# Reading an antibody interface on a STAS/SEC14 protein

The surface this antibody Fv covers takes in the target's N-terminal strand, the loop after it, one face of a helix and a neighbouring acidic patch. The target is a STAS/SEC14 domain-containing protein from Flavobacteriaceae.

Target sequence: MFTIKRELPEDILGVAVSGKVTGADYDRLNPLMEQHKEKYGKIKLLVDIEEFKWPTAKAMWEDLKMGFRYLGTIKAMAVISDKDWIENVSESVGAIIPKLKVKGFETDERSEAIDWLKKF

Starting antibody: VH: EVQLVQSGAEVKKPGESLKISCKGSGYTFTRRAIGWVRQMPGKGLEWMGDILLQYNFPTYSEKFKVQVTISADKSISTAYLQWSSLKASDTAMYYCARDLTGRDSDIAKVYAYWGQGTLVTVSS VL: DIVMTQTPLSLSVTPGQPASISCRSSQSRVSSRGKSDVHWYLQKPGQSPQLLIYKTSNRASGVPDRFSGSGSGTDFTLKISRVEAEDVGVYYCSQYAFGTTTFGQGTKVEIK

The predicted pose of the binder on its target:
Amino acid sequence: MFTIKRELPEDILGVAVSGKVTGADYDRLNPLMEQHKEKYGKIKLLVDIEEFKWPTAKAMWEDLKMGFRYLGTIKAMAVISDKDWIENVSESVGAIIPKLKVKGFETDERSEAIDWLKKF
Amino acid sequence: EVQLVQSGAEVKKPGESLKISCKGSGYTFTRRAIGWVRQMPGKGLEWMGDILLQYNFPTYSEKFKVQVTISADKSISTAYLQWSSLKASDTAMYYCARDLTGRDSDIAKVYAYWGQGTLVTVSS
Amino acid sequence: DIVMTQTPLSLSVTPGQPASISCRSSQSRVSSRGKSDVHWYLQKPGQSPQLLIYKTSNRASGVPDRFSGSGSGTDFTLKISRVEAEDVGVYYCSQYAFGTTTFGQGTKVEIK
Repeated sequence: MFTIKRELPEDILGVAVSGKVTGADYDRLNPLMEQHKEKYGKIKLLVDIEEFKWPTAKAMWEDLKMGFRYLGTIKAMAVISDKDWIENVSESVGAIIPKLKVKGFETDERSEAIDWLKKF
Repeated sequence: EVQLVQSGAEVKKPGESLKISCKGSGYTFTRRAIGWVRQMPGKGLEWMGDILLQYNFPTYSEKFKVQVTISADKSISTAYLQWSSLKASDTAMYYCARDLTGRDSDIAKVYAYWGQGTLVTVSS
Repeated sequence: DIVMTQTPLSLSVTPGQPASISCRSSQSRVSSRGKSDVHWYLQKPGQSPQLLIYKTSNRASGVPDRFSGSGSGTDFTLKISRVEAEDVGVYYCSQYAFGTTTFGQGTKVEIK
């Protein structure tokens, strides 16, 4: 399930991920991504993995690639998680989504994630 | 003053559609979540889901996600709860409620303001 | 989904006596950030619910100081130091976790 994070800069779209993620979840989120692209010219995404959803970074990227219509328009993505693979998430993206700028952050690094996204 | 005003009581038959409303006033509607809560006769409170009005982005409890549609029209500060086909078991009081501050989900959705309720009666 | 279990489900209290209501969550984690909180509501007879306590121990505006909340992890408690006639109704705990809210079953408080 996707939920929206509310205390973020206007040009950053924040999403919390918990439990199962379905096609219906992507159908709810894709219009918001389109609105951000239209209003700001690019999509800067903060993804907070609140529950153990994906066992590997590759599993996450494959799910996101299948679900999101607008992956090619995402400028940057900050990923917040307590999972061990978060430290190498940027290395795994190139095989699946080559142009996407990605950085992983620990659960106590939300401010750092926001500051990183502001650079784009 | 913050107010949530719900649409009036409804008497319906099984199989009919229904859309009830919750209109907010006295506050800035952006970044606010409106929740829907069911109370069956003589029973406790059940969270059905909520909606972020700024994004028209609903979140559902697992129990209700295929039974109802939650939507909003932010231009008139109104949230909606809708059934495509009512059942007798949908007979209940339905409350809308607004979160305390509209802050980040880490502050938790705490329902500080409640509508007066909409009684929905579904009988054959 | 989280299950919130309240005990007792019904409580009959002599006016002026203390009351205590327990709420237990089936799950100790509410997010990857880990802080567990509950909220407490009162539904007086014939009324909409009203917020009493939020984030375990914070009283909502206008709530008398005879109401207090405490707890952590999976176990939370609402206390009323001296029950008054206006405190009659059904008390609900709730928790927001992983994008959803869950209510306890309710505790009916009556005056003896």

Every structure here is a computational prediction, and every outcome comes from scoring its interface, not from measurement. Antibody residues are marked HC (heavy chain) or LC (light chain) and numbered sequentially along each chain; unmarked residues are the target's. Each mutant is built on and compared with the reference, the best design so far.

## 1. HC L52K + LC R29I

Problem: HC Leu52 rests against target Ile4 and Arg6, while LC Arg29 has no steady partner. What do lysine and isoleucine do here?

Solution: Predicted affinity falls, and no reliable pose emerges. A positive charge beside Ile4 and Arg6 may be unwelcome, though neither substitution is tested alone.

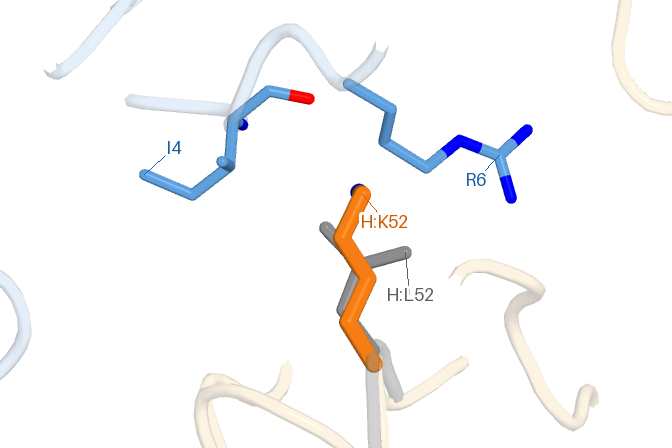
HC L52K beside Ile4 and Arg6, with the old side chain gray, the new one orange and target residues blue. These views use one predicted model apiece and draw its polar contacts as dashes; the description keeps to bonds found in a majority of the models.

## 2. HC F57L + HC D104K + LC S31Y

Problem: HC Phe57 lies between the target's strand (Phe2 to Ile4) and helix (Arg28, Leu29, Leu32). HC Asp104 touches Glu7 and pairs with Arg110, and LC Ser31 grazes Glu50. How does replacing them fare?

Solution: The mutant scores below the reference and cannot be placed confidently. Lost aromatic packing or the charge reversal could be responsible.

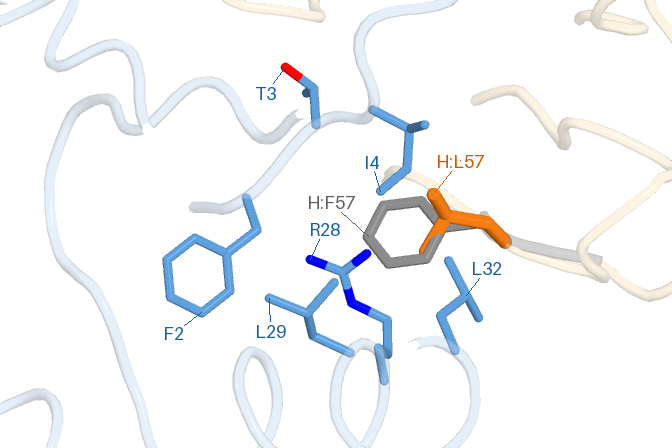
HC F57L with target Phe2 to Ile4, Arg28, Leu29 and Leu32.

## 3. HC L52W + LC R33Q + LC F98E

Problem: HC Leu52 contacts Ile4 and Arg6, LC Arg33 forms salt bridges with Asp48 and Glu50, and LC Phe98 covers Ser18, Glu50 and Glu51. Which way does computed binding move?

Solution: It goes down, leaving the pose uncertain. Removing a positive charge and adding a negative one probably suits the acidic patch poorly, and tryptophan may crowd the strand.

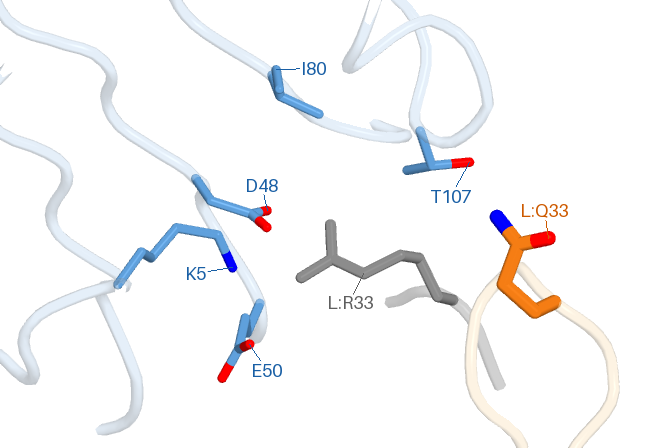
LC R33Q with target Lys5, Asp48, Glu50, Ile80 and Thr107.

## 4. HC Y55L + HC T59L

Problem: HC Tyr55 leans on Ile4 and Leu32, and HC Thr59 on Met1. What happens with leucine at both?

Solution: The pair is predicted to be harmful, with no dependable pose. Shape or hydroxyl groups may matter here as well as hydrophobicity.

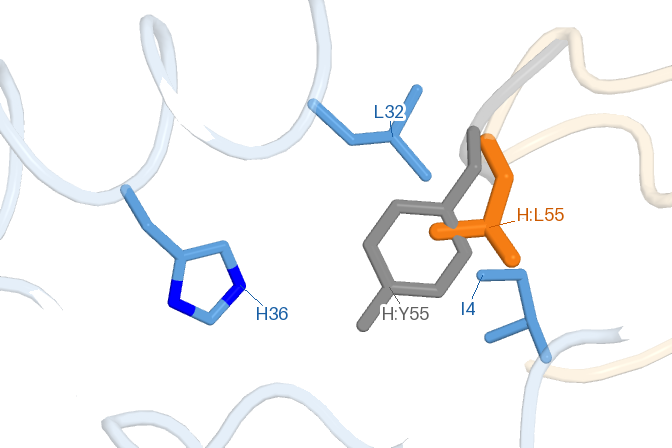
HC Y55L with target Ile4, Leu32 and His36.

## 5. HC P58E

Problem: HC Pro58 sits against Arg28 and hydrogen-bonds to it through its backbone. How does glutamate compare?

Solution: Predicted affinity is lower, and the complex is not confidently modelled. Although glutamate could pair with arginine, proline's rigid ring probably matters more by shaping CDR-H2.

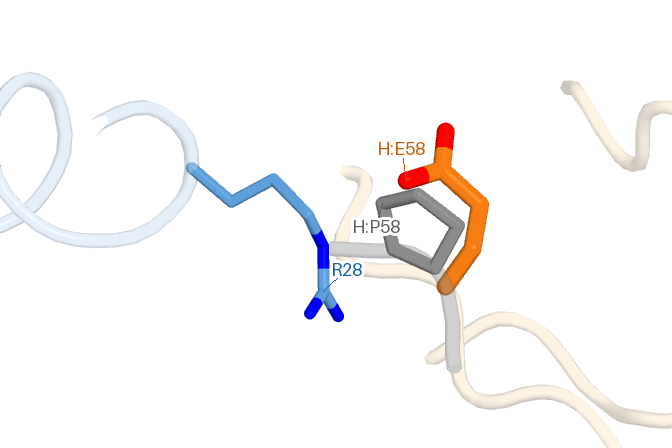
HC P58E with target Arg28.

## 6. HC Y55I + HC F57Y + HC S105R

Problem: HC Tyr55 and HC Phe57 share Ile4 and Leu32, while HC Ser105 has no stable contact. What follows from changing all three?

Solution: Computed binding goes down, without a trustworthy pose. Losing one ring and adding a hydroxyl to the other may disturb hydrophobic packing, but the arginine could also contribute.

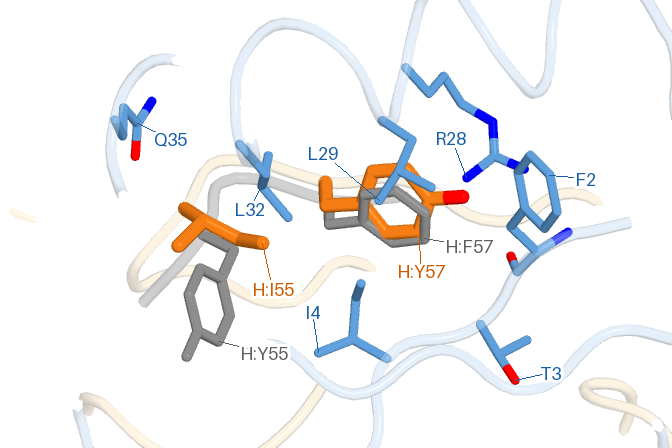
HC F57Y + HC Y55I with target residues including Ile4, Arg28 and Leu32.

## 7. HC A33Q + HC Y55I + HC P58W

Problem: HC Ala33 brushes Arg6, HC Tyr55 meets Ile4 and Leu32, and HC Pro58 holds Arg28. Where does this mutant rank?

Solution: It scores below the reference, and its placement is unclear. Losing the proline is a plausible cause, given mutant 5, but is not isolated here.

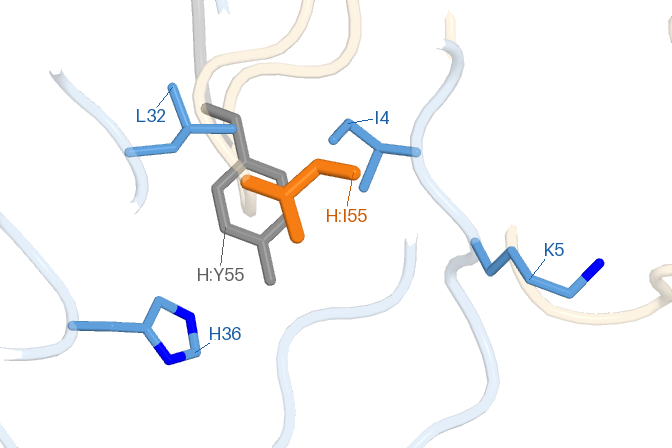
HC Y55I with target Ile4, Lys5, Leu32 and His36.

## 8. HC D99E + HC K109H

Problem: In CDR-H3, HC Asp99 forms a salt bridge with Arg6, which HC Lys109 just reaches. What do a longer acid and a histidine do?

Solution: Predicted affinity rises, and this becomes the reference. HC Glu99 keeps the bridge, while new ones join HC Asp50 to Arg6 and HC Arg32 to Glu7. Some other contacts with Arg6 and Phe2 disappear. Longer reach or less positive charge near Arg6 may explain the gain.

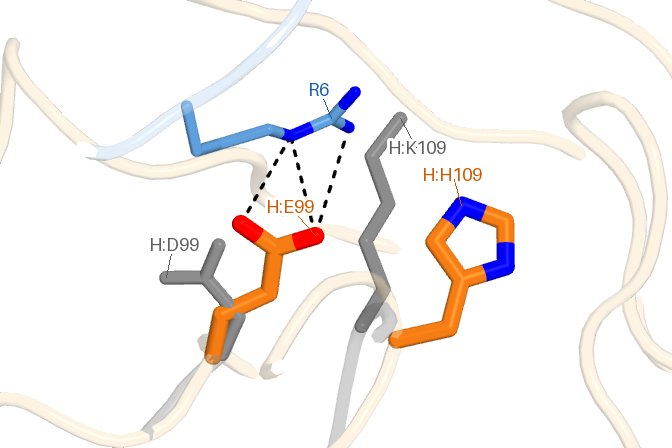
HC D99E + HC K109H with target Arg6.

## 9. HC R32Y + HC R103S + HC I107L

Problem: HC Arg32 now pairs with Glu7, which HC Arg103 and HC Ile107 touch only lightly. What is the effect of replacing them?

Solution: The set is predicted to be helpful and is carried forward. HC Tyr32 and HC Leu107 have no steady contacts, and the HC Asp50 bridge is lost. However, HC Asp104 settles against Glu7, and HC Ser105 hydrogen-bonds to the Arg6 backbone. Shedding two arginines may ease the approach to Arg6.

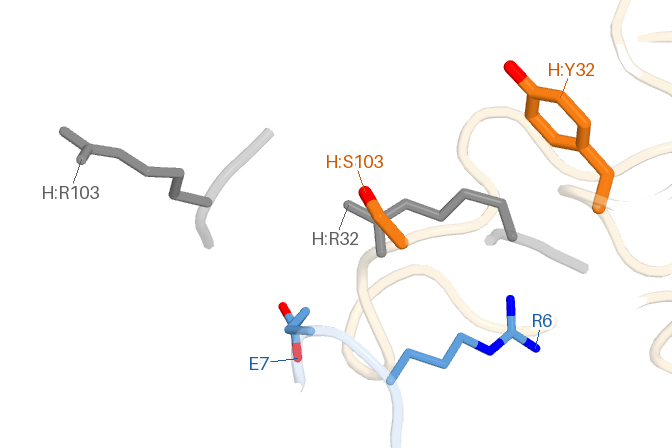
HC R32Y + HC R103S with target Arg6 and Glu7.

## 10. HC D104W

Problem: HC Asp104 lies against Glu7, another negative charge. What does tryptophan do in its place?

Solution: Predicted affinity falls sharply, and no convincing pose remains. The bulky ring probably cannot fit against this target loop.

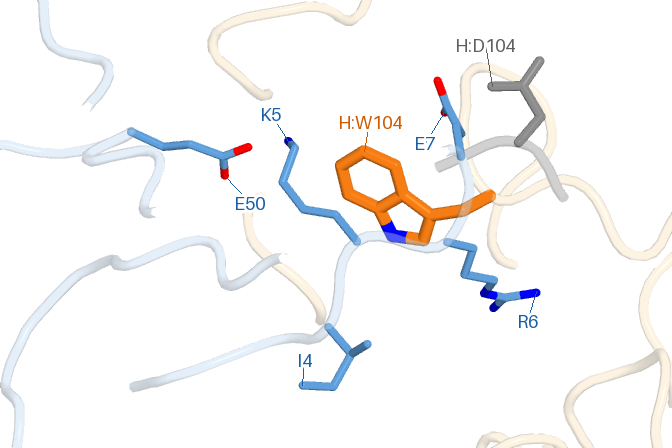
HC D104W with target Ile4 to Glu7 and Glu50.

## 11. HC S103G

Problem: HC Ser103 skims Arg6 and Glu7. Does removing its side chain matter?

Solution: The substitution is predicted to be harmless, scoring about level, and the reference stays. Glycine makes similarly faint contacts, suggesting that the hydroxyl contributes little in this setting.

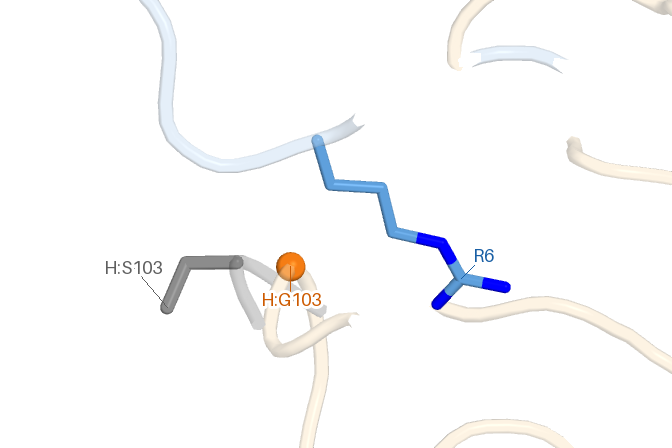
HC S103G with target Arg6.

## 12. HC D104N + HC H109K + LC T100I

Problem: HC Asp104 abuts Glu7, HC His109 has no steady partner, and LC Thr100 scarcely reaches Met1. How does this combination score?

Solution: It scores above the reference and replaces it. HC Asn104 lies along Lys5 and Arg6, with hydrogen bonds to the Arg6 backbone and to Glu7. HC Lys109 sits near Arg6 despite their like charges, and LC Ile100 presses on Met1. That hydrophobic contact may help, but the substitutions are not separated.

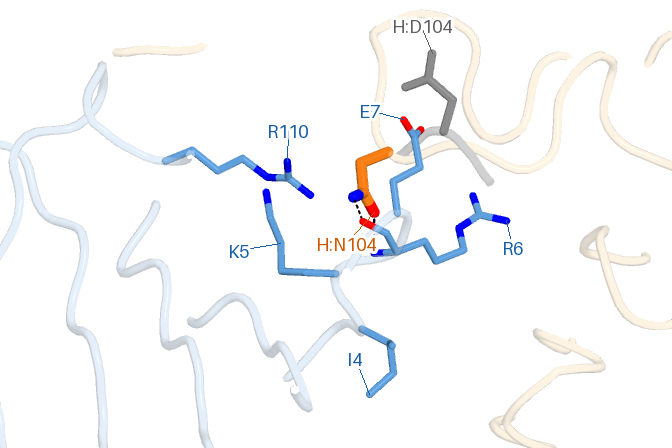
HC D104N with target Ile4 to Glu7 and Arg110.

## 13. HC A108Y + LC R33A

Problem: HC Ala108 grazes Arg6, while LC Arg33 pairs with Asp48 and rests on Thr107. What happens when one grows and the other shrinks?

Solution: Computed binding goes down steeply. Neither new residue holds the target, and LC Phe98 leaves Ser18. The lost salt bridge is a likely cause, though the tyrosine may share the blame.

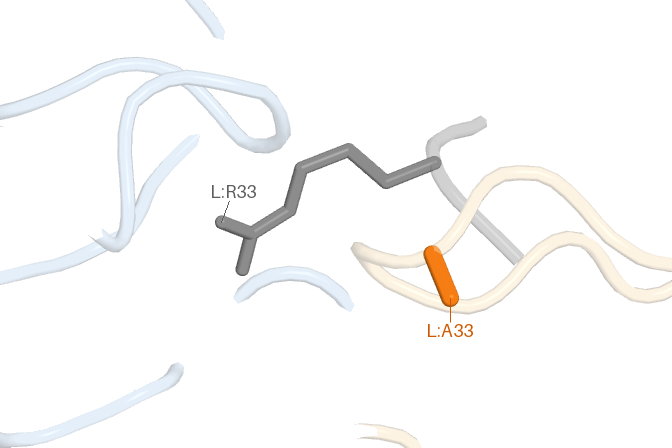
LC R33A, with no target residue near enough to draw.

## 14. HC Y55E + HC S103E

Problem: HC Tyr55 covers Ile4 and Leu32, and HC Ser103 now hydrogen-bonds to Glu7 and, through its backbone, to Arg6. How do two glutamates fare?

Solution: Predicted affinity is much lower. HC Glu55 still meets Ile4 and Leu32, while HC Glu103 keeps the backbone bond but loses Glu7. Burying charge on a hydrophobic patch is probably costly, and repulsion from Glu7 may add to it.

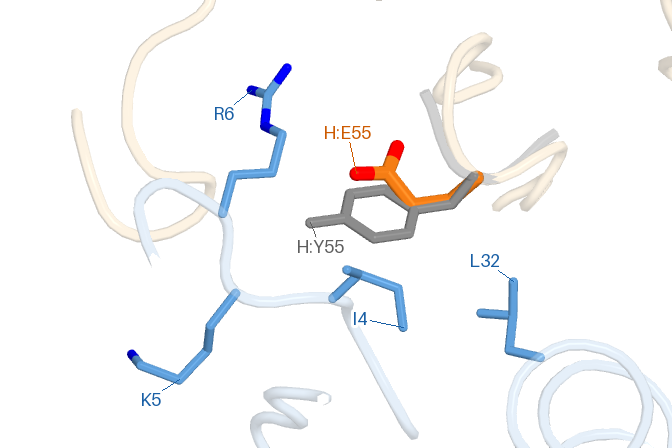
HC Y55E with target Ile4, Lys5, Arg6 and Leu32.

## 15. LC R33Y

Problem: LC Arg33 links CDR-L1 to Asp48 and Thr107. What does tyrosine do there?

Solution: It is predicted to be harmful. LC Tyr33 hydrogen-bonds to Lys5 and touches Arg110, but these contacts apparently do not make up for the Asp48 salt bridge.

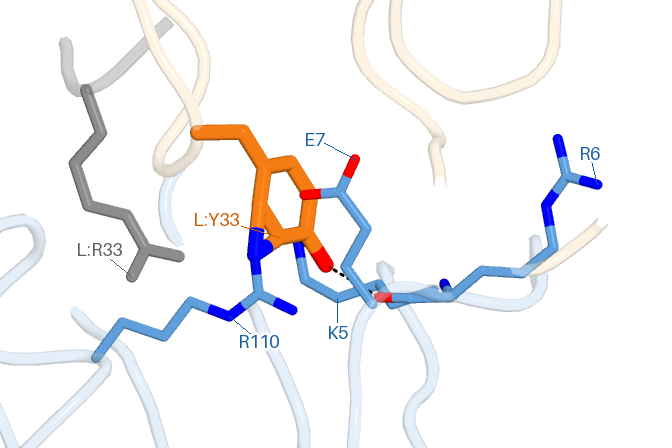
LC R33Y with target Lys5, Arg6, Glu7 and Arg110.

## 16. HC E99M + HC G102V + HC A108L

Problem: HC Glu99 pairs with Arg6, which HC Gly102 and HC Ala108 lightly flank. How do more hydrophobic residues compare?

Solution: The mutant scores far below the reference, with no reliable pose. Arg6 presumably loses its countercharge while larger neighbours crowd it.

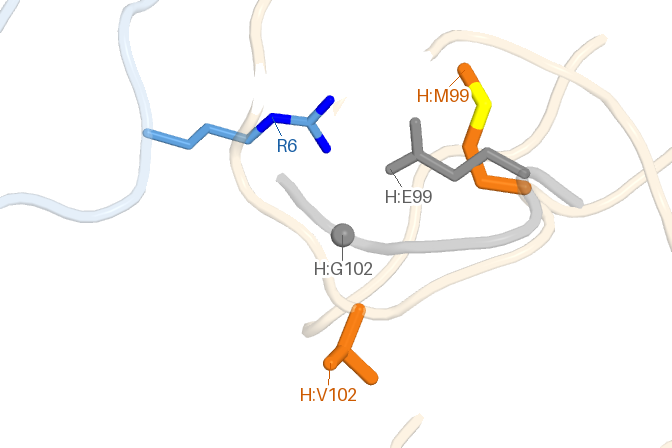
HC G102V + HC E99M with target Arg6.

## 17. HC N104D

Problem: HC Asn104 lies along Lys5 and Arg6, with hydrogen bonds to Arg6 and Glu7. What does returning to aspartate do?

Solution: Predicted affinity rises, making this the reference. HC Asp104 keeps those contacts and adds a salt bridge to Arg6, which seems to outweigh repulsion from Glu7. Mutant 12 therefore probably owes its gain to its other substitutions.

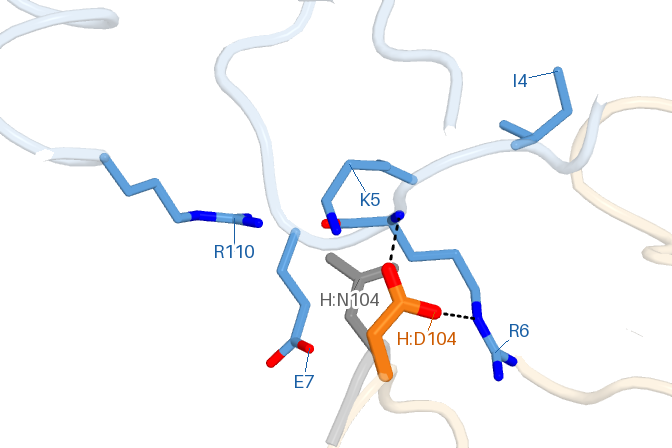
HC N104D with target Ile4 to Glu7 and Arg110.

## What this target wants from a binder

Mutant 17 is the best design overall, with a confidently modelled interface and much higher predicted affinity than the start. Its net substitutions are HC R32Y + HC D99E + HC R103S + HC I107L + LC T100I.

Final antibody: VH: EVQLVQSGAEVKKPGESLKISCKGSGYTFTRYAIGWVRQMPGKGLEWMGDILLQYNFPTYSEKFKVQVTISADKSISTAYLQWSSLKASDTAMYYCARELTGSDSDLAKVYAYWGQGTLVTVSS VL: DIVMTQTPLSLSVTPGQPASISCRSSQSRVSSRGKSDVHWYLQKPGQSPQLLIYKTSNRASGVPDRFSGSGSGTDFTLKISRVEAEDVGVYYCSQYAFGITTFGQGTKVEIK

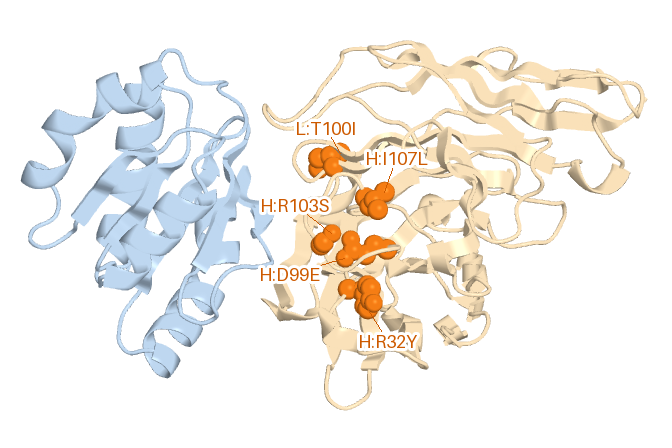
The final complex, with the target pale blue, the antibody pale orange and side chains that differ from the start as orange spheres.

The predictions favor acids around target Arg6, supplied by HC Glu99 and HC Asp104, with small neighbours at HC positions 102, 103 and 108. Across Ile4 and the helix, they favor keeping hydrophobic HC Leu52, aromatic HC Tyr55 and HC Phe57, and rigid HC Pro58. On the light chain, they favor positive LC Arg33 opposite Asp48, aromatic LC Phe98 over Ser18, Glu50 and Glu51, and hydrophobic LC Ile100 on Met1.

Single substitutions support HC Pro58, HC Asp104 and LC Arg33 directly; the other preferences are inferred from combined changes. The predictions argue against bulk beside the Arg6 loop, charge on the Ile4 and Leu32 patch, and removing the charged partners of Arg6 or Asp48.